Biochemist: What surface does this nanobody cover on its target, a plant UspA domain-containing protein? The target sequence is MAAAPAQQKMMVAIDDSECSQYALEWALRNLAPGRLVLLTVQPYAPLGYIPAAAGSPLGPSVVSPELIRSVTEHQRQLAQALVDKAKAICADHGVDAETIIEVGEPKETICEAAEKLNVDLLILGSHSRGPIQRFFLGSVSNYCTHHAKCPVLVVKKKE

The starting nanobody is QVQLQESGGGLVQPGGSLRLSCTASESVDNTYVVGWYRQISGKERELVARIIPSVGKLDYSDSVKGRFTITRDNTKNTVYLQMNSLKRGDTAVYYCNALIAIGKIVEDIWGQGTQVTVSS

Backbone model:
Amino acid sequence: MAAAPAQQKMMVAIDDSECSQYALEWALRNLAPGRLVLLTVQPYAPLGYIPAAAGSPLGPSVVSPELIRSVTEHQRQLAQALVDKAKAICADHGVDAETIIEVGEPKETICEAAEKLNVDLLILGSHSRGPIQRFFLGSVSNYCTHHAKCPVLVVKKKE
Amino acid sequence: QVQLQESGGGLVQPGGSLRLSCTASESVDNTYVVGWYRQISGKERELVARIIPSVGKLDYSDSVKGRFTITRDNTKNTVYLQMNSLKRGDTAVYYCNALIAIGKIVEDIWGQGTQVTVSS
Repeated sequence: MAAAPAQQKMMVAIDDSECSQYALEWALRNLAPGRLVLLTVQPYAPLGYIPAAAGSPLGPSVVSPELIRSVTEHQRQLAQALVDKAKAICADHGVDAETIIEVGEPKETICEAAEKLNVDLLILGSHSRGPIQRFFLGSVSNYCTHHAKCPVLVVKKKE
Repeated sequence: QVQLQESGGGLVQPGGSLRLSCTASESVDNTYVVGWYRQISGKERELVARIIPSVGKLDYSDSVKGRFTITRDNTKNTVYLQMNSLKRGDTAVYYCNALIAIGKIVEDIWGQGTQVTVSS
């Protein structure tokens, strides 16, 4: 057996979908990643789609700082729970994964994070069974296979 | 387009040995997993042995442990399967499989298969 070369840095982009979890578990079983980064991307708070306080004396263009903070904190808590769950899955396979939470447009942010961190392989799920982000993952995998600077592996759940 | 070229199959008596070879048609930027699968007649394709080069991990199915050895020669882009103490139950079509990168493209590539027949 050759001496252990510099370990490749692999990144799995995760969300709350079955396809994302399948891709993570597949990578753990089949690639034996020595250095693994788990990335999730919080979308920008949809403040443009959250109704401004329409009954507010200040008018519809004023968004309460308290509302912004509440939405932001809730999204942060969801992202933290997601990476904690994914990190636990990795630990069950003997892998101590690094976790990263970013804010932005997922498809662009994932590609940018992979480049910034000099990732050697970006791993994505192909089909989401989750109702909220199904089309989102398909858009991400299609975008990243065309725009990422590193190789992209799209893991498809059979049947 | 990368192709895998398999060789070394054939007819052998029980207890005999064969060495399979699998050579990539061109250099690749990275090999994530490479190995051998087999398809016993009437059954689904199953893993025989694989190498995960990044960490030097070797995986063998229980049915071949101690009898088969997978090795890799990076200078020749070739992976070998040394099959010793062959049994009639090892009769199958053996396929080379690799997950590789060429630039930004990741490919899951299979060879055409080579027949191994263990018969007296």

Structural biologist: It covers a patch of helix, strand and loop. Numbering each chain sequentially, the binder's V33 and I52 lie against target L31, Y32 against L121, and CDR3 along the stretch from A148 to L153. All structures and binding effects here are computed, so they are plausible guesses rather than measurements.

Biochemist: Is the first trial, I52V+K104V, likely to strengthen binding?

Structural biologist: No, it probably weakens it. In CDR2, I52 rests on target L31 and A32, while K104 in CDR3 contacts A148 and K149 and hydrogen-bonds to the A148 backbone. Both valines may fall short, but the variant has no reliable pose, and neither mutation can be blamed alone.

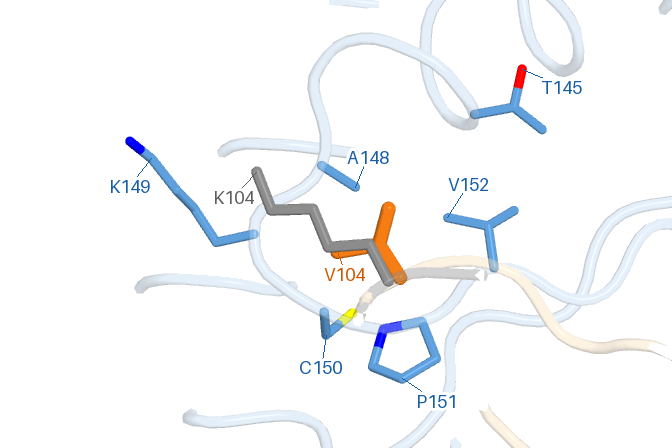
K104V overlaid on the earlier pose near target A148 and K149, with the old side chain gray, the new one orange and target residues blue. The close-ups each come from a single predicted structure, whose polar contacts are dashed; the text goes by what most predictions agree on, which may be fewer bonds.

Biochemist: Does V34L impair binding?

Structural biologist: Yes, predicted binding is impaired. This CDR1 valine has no consistent target contact, so the contacts don't explain why leucine leaves the pose uncertain.

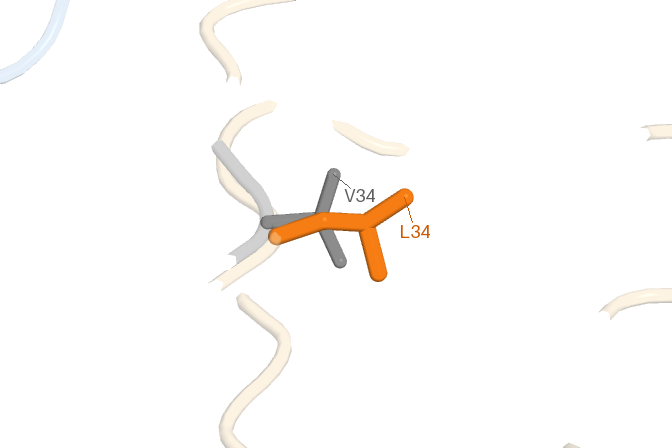
V34L, with no target residue close enough to draw.

Biochemist: Is Y32K harmful or helpful?

Structural biologist: Harmful, the prediction suggests, with no dependable pose. The CDR1 tyrosine lies on target L121, and a flexible, charged lysine is presumably a poor substitute for a broad ring against leucine.

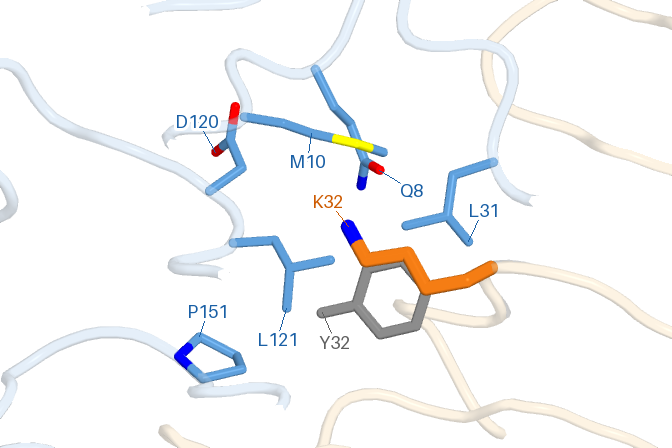
Y32K overlaid on the earlier pose near target D120 and L121.

Biochemist: Is binding preserved with V106F?

Structural biologist: No, it's predicted to be reduced. V106 in CDR3 nestles against target P151, V152 and L153. Phenylalanine is also nonpolar but may be too bulky, and its placement is unresolved.

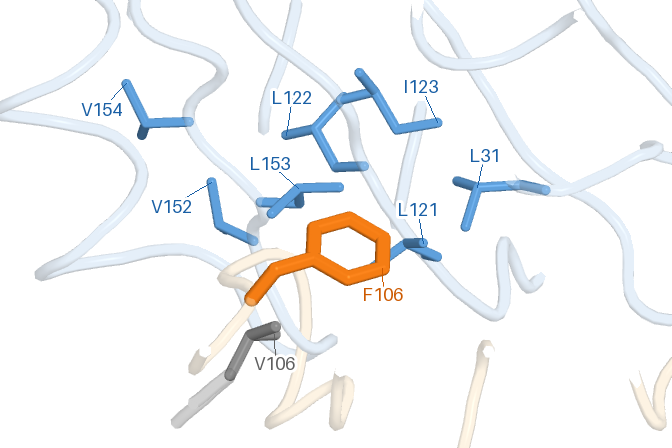
V106F overlaid on the earlier pose near target V152 and L153.

Biochemist: How does binding shift, if at all, with L99D?

Structural biologist: Downward, as modelled. L99 in CDR3 makes a hydrophobic contact with target L153. Aspartate would put a charge there, which is probably costly, though no trustworthy pose shows it.

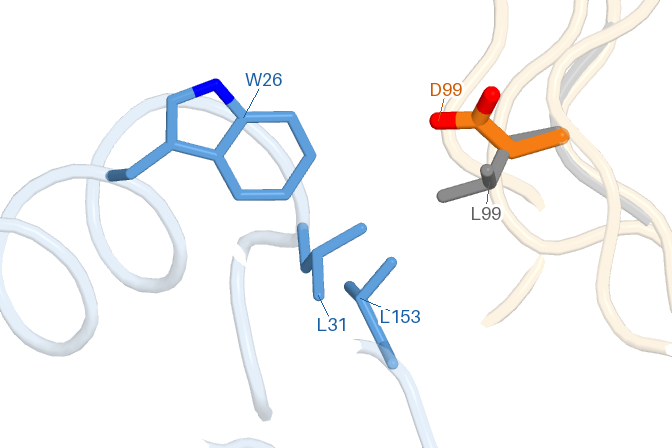
L99D overlaid on the earlier pose near target L31 and L153.

Biochemist: Is Y32H likely to strengthen binding?

Structural biologist: No, it probably weakens it, and the pose is again uncertain. Histidine keeps a ring but is smaller and more polar. Like the lysine result, this suggests that target L121 prefers tyrosine's larger nonpolar face.

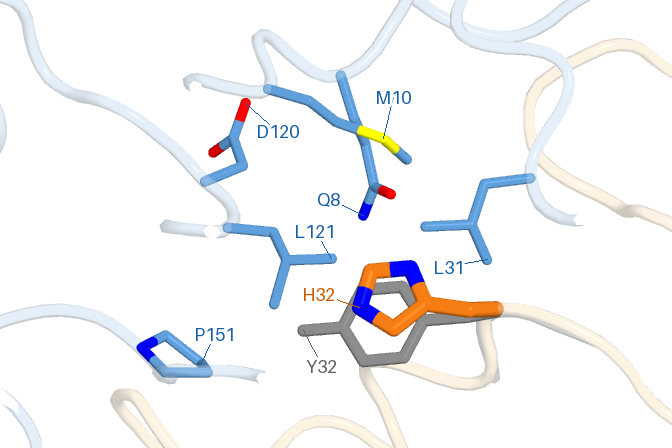
Y32H overlaid on the earlier pose near target D120 and L121.

Biochemist: Does V106E impair binding?

Structural biologist: Yes, it's expected to. No convincing pose emerges, perhaps because glutamate brings a charge to the nonpolar spot where valine meets target P151 through L153.

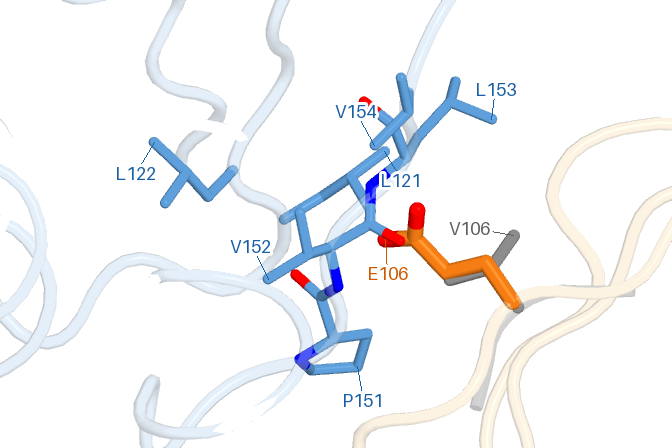
V106E overlaid on the earlier pose near target P151, V152 and L153.

Biochemist: Is P53G harmful or helpful?

Structural biologist: Helpful, by the prediction, so this becomes the reference, the best design so far, on which later trials build. The CDR2 proline only grazes target P5, and glycine makes no lasting contact. Extra backbone freedom may help the loop settle, but the contacts offer no explanation.

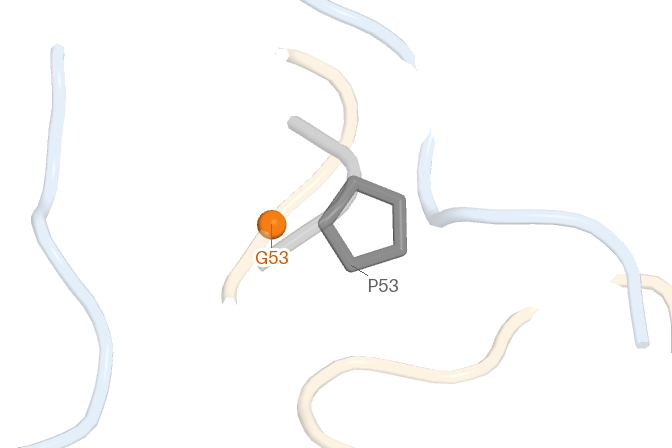
P53G, with no target residue close enough to draw.

Biochemist: Is binding preserved with V106I?

Structural biologist: No, computed binding is reduced, and the pose is unreliable. Isoleucine adds just one carbon to the valine beside target P151 through L153. All three replacements are larger than valine, so I infer that space is tight in this arrangement.

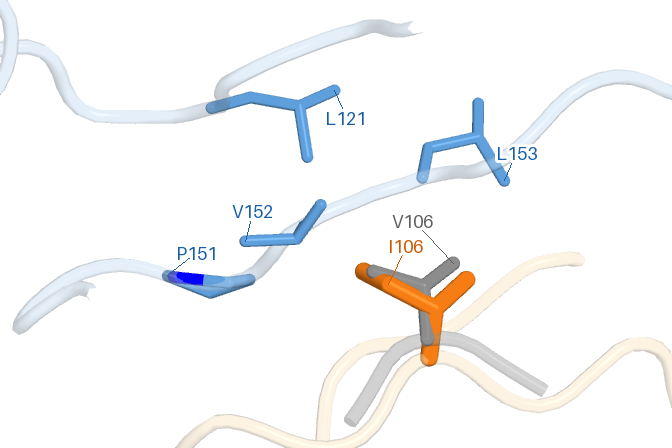
V106I near target P151, V152 and L153.

Biochemist: How does binding shift with N30R+I52F?

Structural biologist: Sharply upward in the prediction, and both mutations join the reference. The binder's N30, in CDR1, only brushes target Q8, whereas R30 forms a salt bridge with D120 and lies against P151. I52 contacts target L31, while the broader F52 spans target N30, L31 and A32.

The pose also moves. The binder's T31 backbone hydrogen-bonds to target Q8, Y32 bonds to the D120 backbone, and V33 regains contact with L31. Meanwhile L99 leaves target L153, and V106 leaves V152 and L153. This trial alone cannot divide the credit.

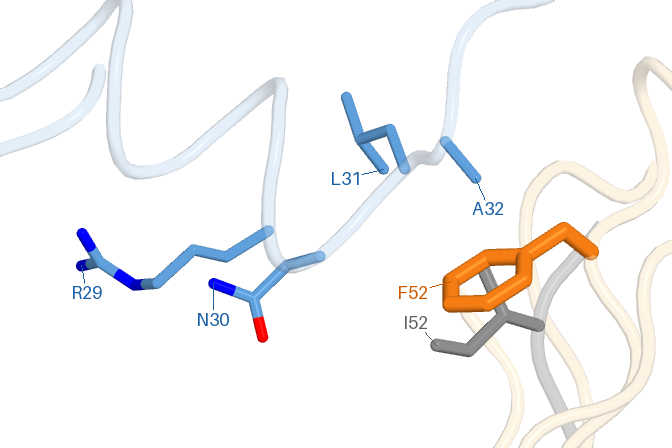
I52F near target N30, L31 and A32.

Biochemist: Is G53V+S54F likely to strengthen binding?

Structural biologist: No, it probably weakens it greatly. In CDR2, G53 skims target Q8, and V53 has no stable contact. S54 hydrogen-bonds with target Q8 and G34 and touches P33, but F54 merely leans on Q8. The binder's T31 also loses its bond to Q8, although K104 and V106 gain contact with target A148 and L153, respectively. The lost hydrogen bonds are a plausible cause, but valine could also constrain the loop.

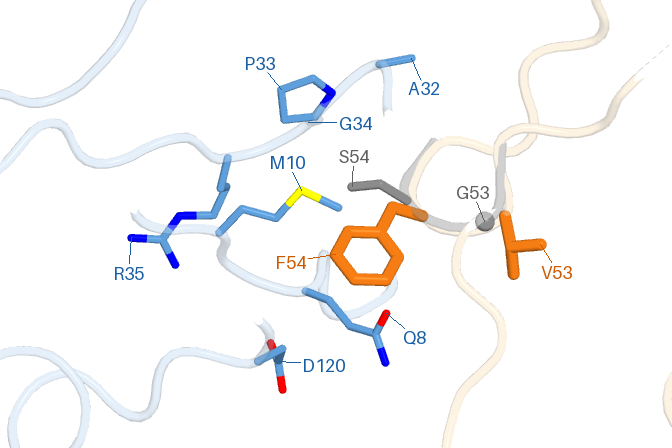
G53V+S54F near target Q8, P33 and G34.

Biochemist: Does R30N alone impair binding?

Structural biologist: Yes, predicted binding is severely impaired. Asparagine gives up the salt bridge to target D120 and the contact with P151, and only just reaches Q8. This isolates arginine's importance alongside F52, and its length and positive charge are the likely reasons.

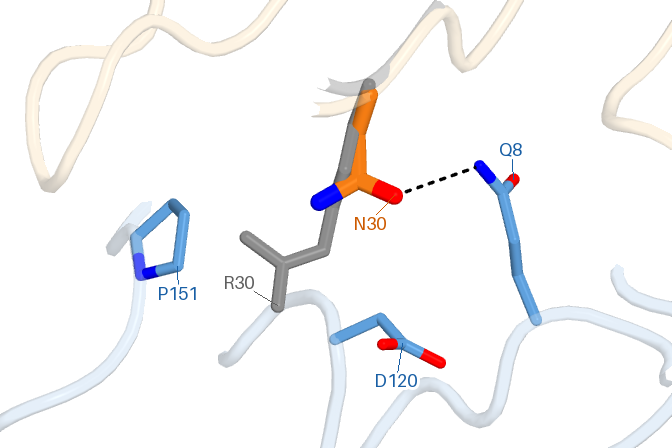
R30N near target Q8, D120 and P151.

Biochemist: Is V55T harmful or helpful?

Structural biologist: Helpful, according to the model, and it enters the reference. This CDR2 valine lightly touches target Q7, A32 and G34, and threonine adds a faint contact with P33. A hydroxyl may suit this loosely packed edge better than a methyl, but no new hydrogen bond accounts for the gain.

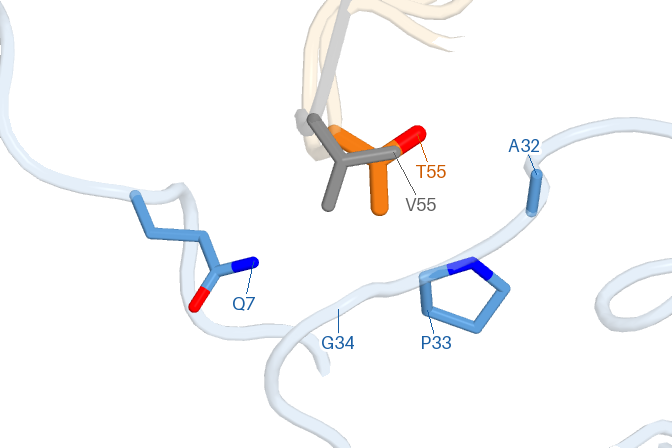
V55T near target Q7, A32, P33 and G34.

Biochemist: Is binding preserved with F52L+S54H?

Structural biologist: No, it's predicted to fall steeply, with no credible pose. Leucine removes the ring covering target N30 through A32, and histidine replaces the small serine bonded to the Q8 and G34 backbones. Either could be responsible.

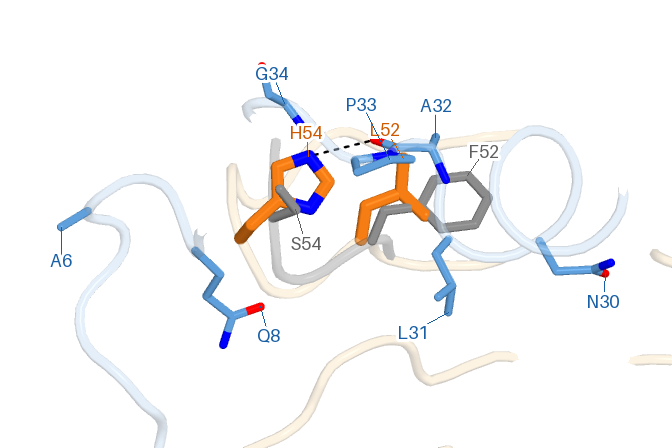
F52L+S54H near target Q8 and N30 through G34.

Biochemist: How does binding shift with R30K+V33I?

Structural biologist: The prediction shifts downward, and the contacts don't show why. K30 keeps the salt bridge to target D120, I33 in CDR1 presses on L31 where valine only grazes it, and the binder's S54 gains a backbone hydrogen bond to Q8. Lysine may be an imperfect stand-in for arginine, or isoleucine may crowd the site.

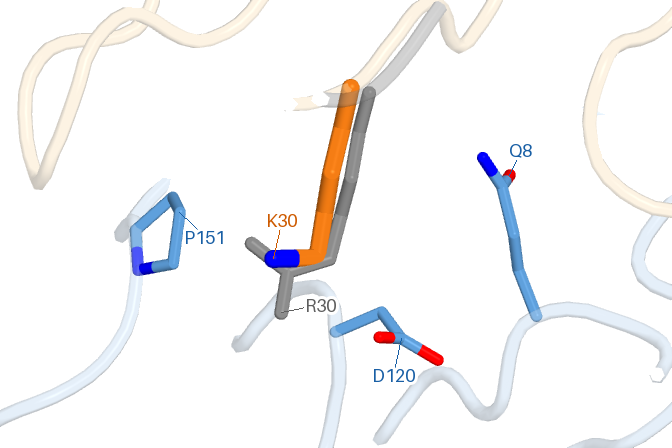
R30K near target Q8, D120 and P151.

Biochemist: Is V34L likely to strengthen binding in the current reference?

Structural biologist: No, it's probably neutral, so the reference keeps valine. Neither side chain holds a target contact, though the binder's R30 gains contact with target P151 and S54 adds a backbone bond to Q8. The same mutation hurts the starting design, so its effect seems to depend on the surrounding sequence.

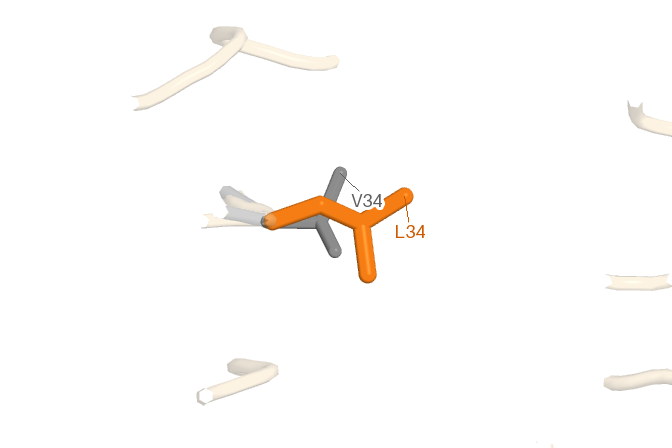
V34L in the later reference, with no target residue close enough to draw.

Biochemist: Which design is best overall?

Structural biologist: The one carrying N30R+I52F+P53G+V55T, with a confidently modelled interface and far better predicted binding than the start. Its sequence is QVQLQESGGGLVQPGGSLRLSCTASESVDRTYVVGWYRQISGKERELVARIFGSTGKLDYSDSVKGRFTITRDNTKNTVYLQMNSLKRGDTAVYYCNALIAIGKIVEDIWGQGTQVTVSS

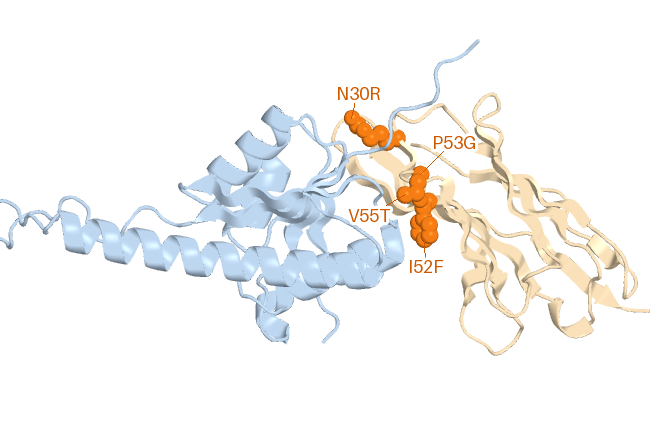
The final complex, with the target pale blue, the binder pale orange and side chains that differ from the start as orange spheres.

Biochemist: So what does this target want from a binder?

Structural biologist: The predictions most clearly favor arginine at binder position 30, paired with target D120. They also favor Y32 against target L121, F52 across target N30 through A32, and a small hydrogen-bonding serine at 54 beside Q8 and G34, though 52 and 54 only ever change alongside other mutations. Glycine at 53 and threonine at 55 help despite little direct contact. The binder's T31 and R50 add hydrogen bonds to target Q8 and N30, respectively, K104 bonds to the A148 backbone, and the compact A101 and V106 cover P151.

The predictions argue against asparagine at 30, lysine or histidine at 32, and probably bulky rings at 54. In the earlier pose, they also disfavor a negative charge at 99 and anything larger than valine at 106.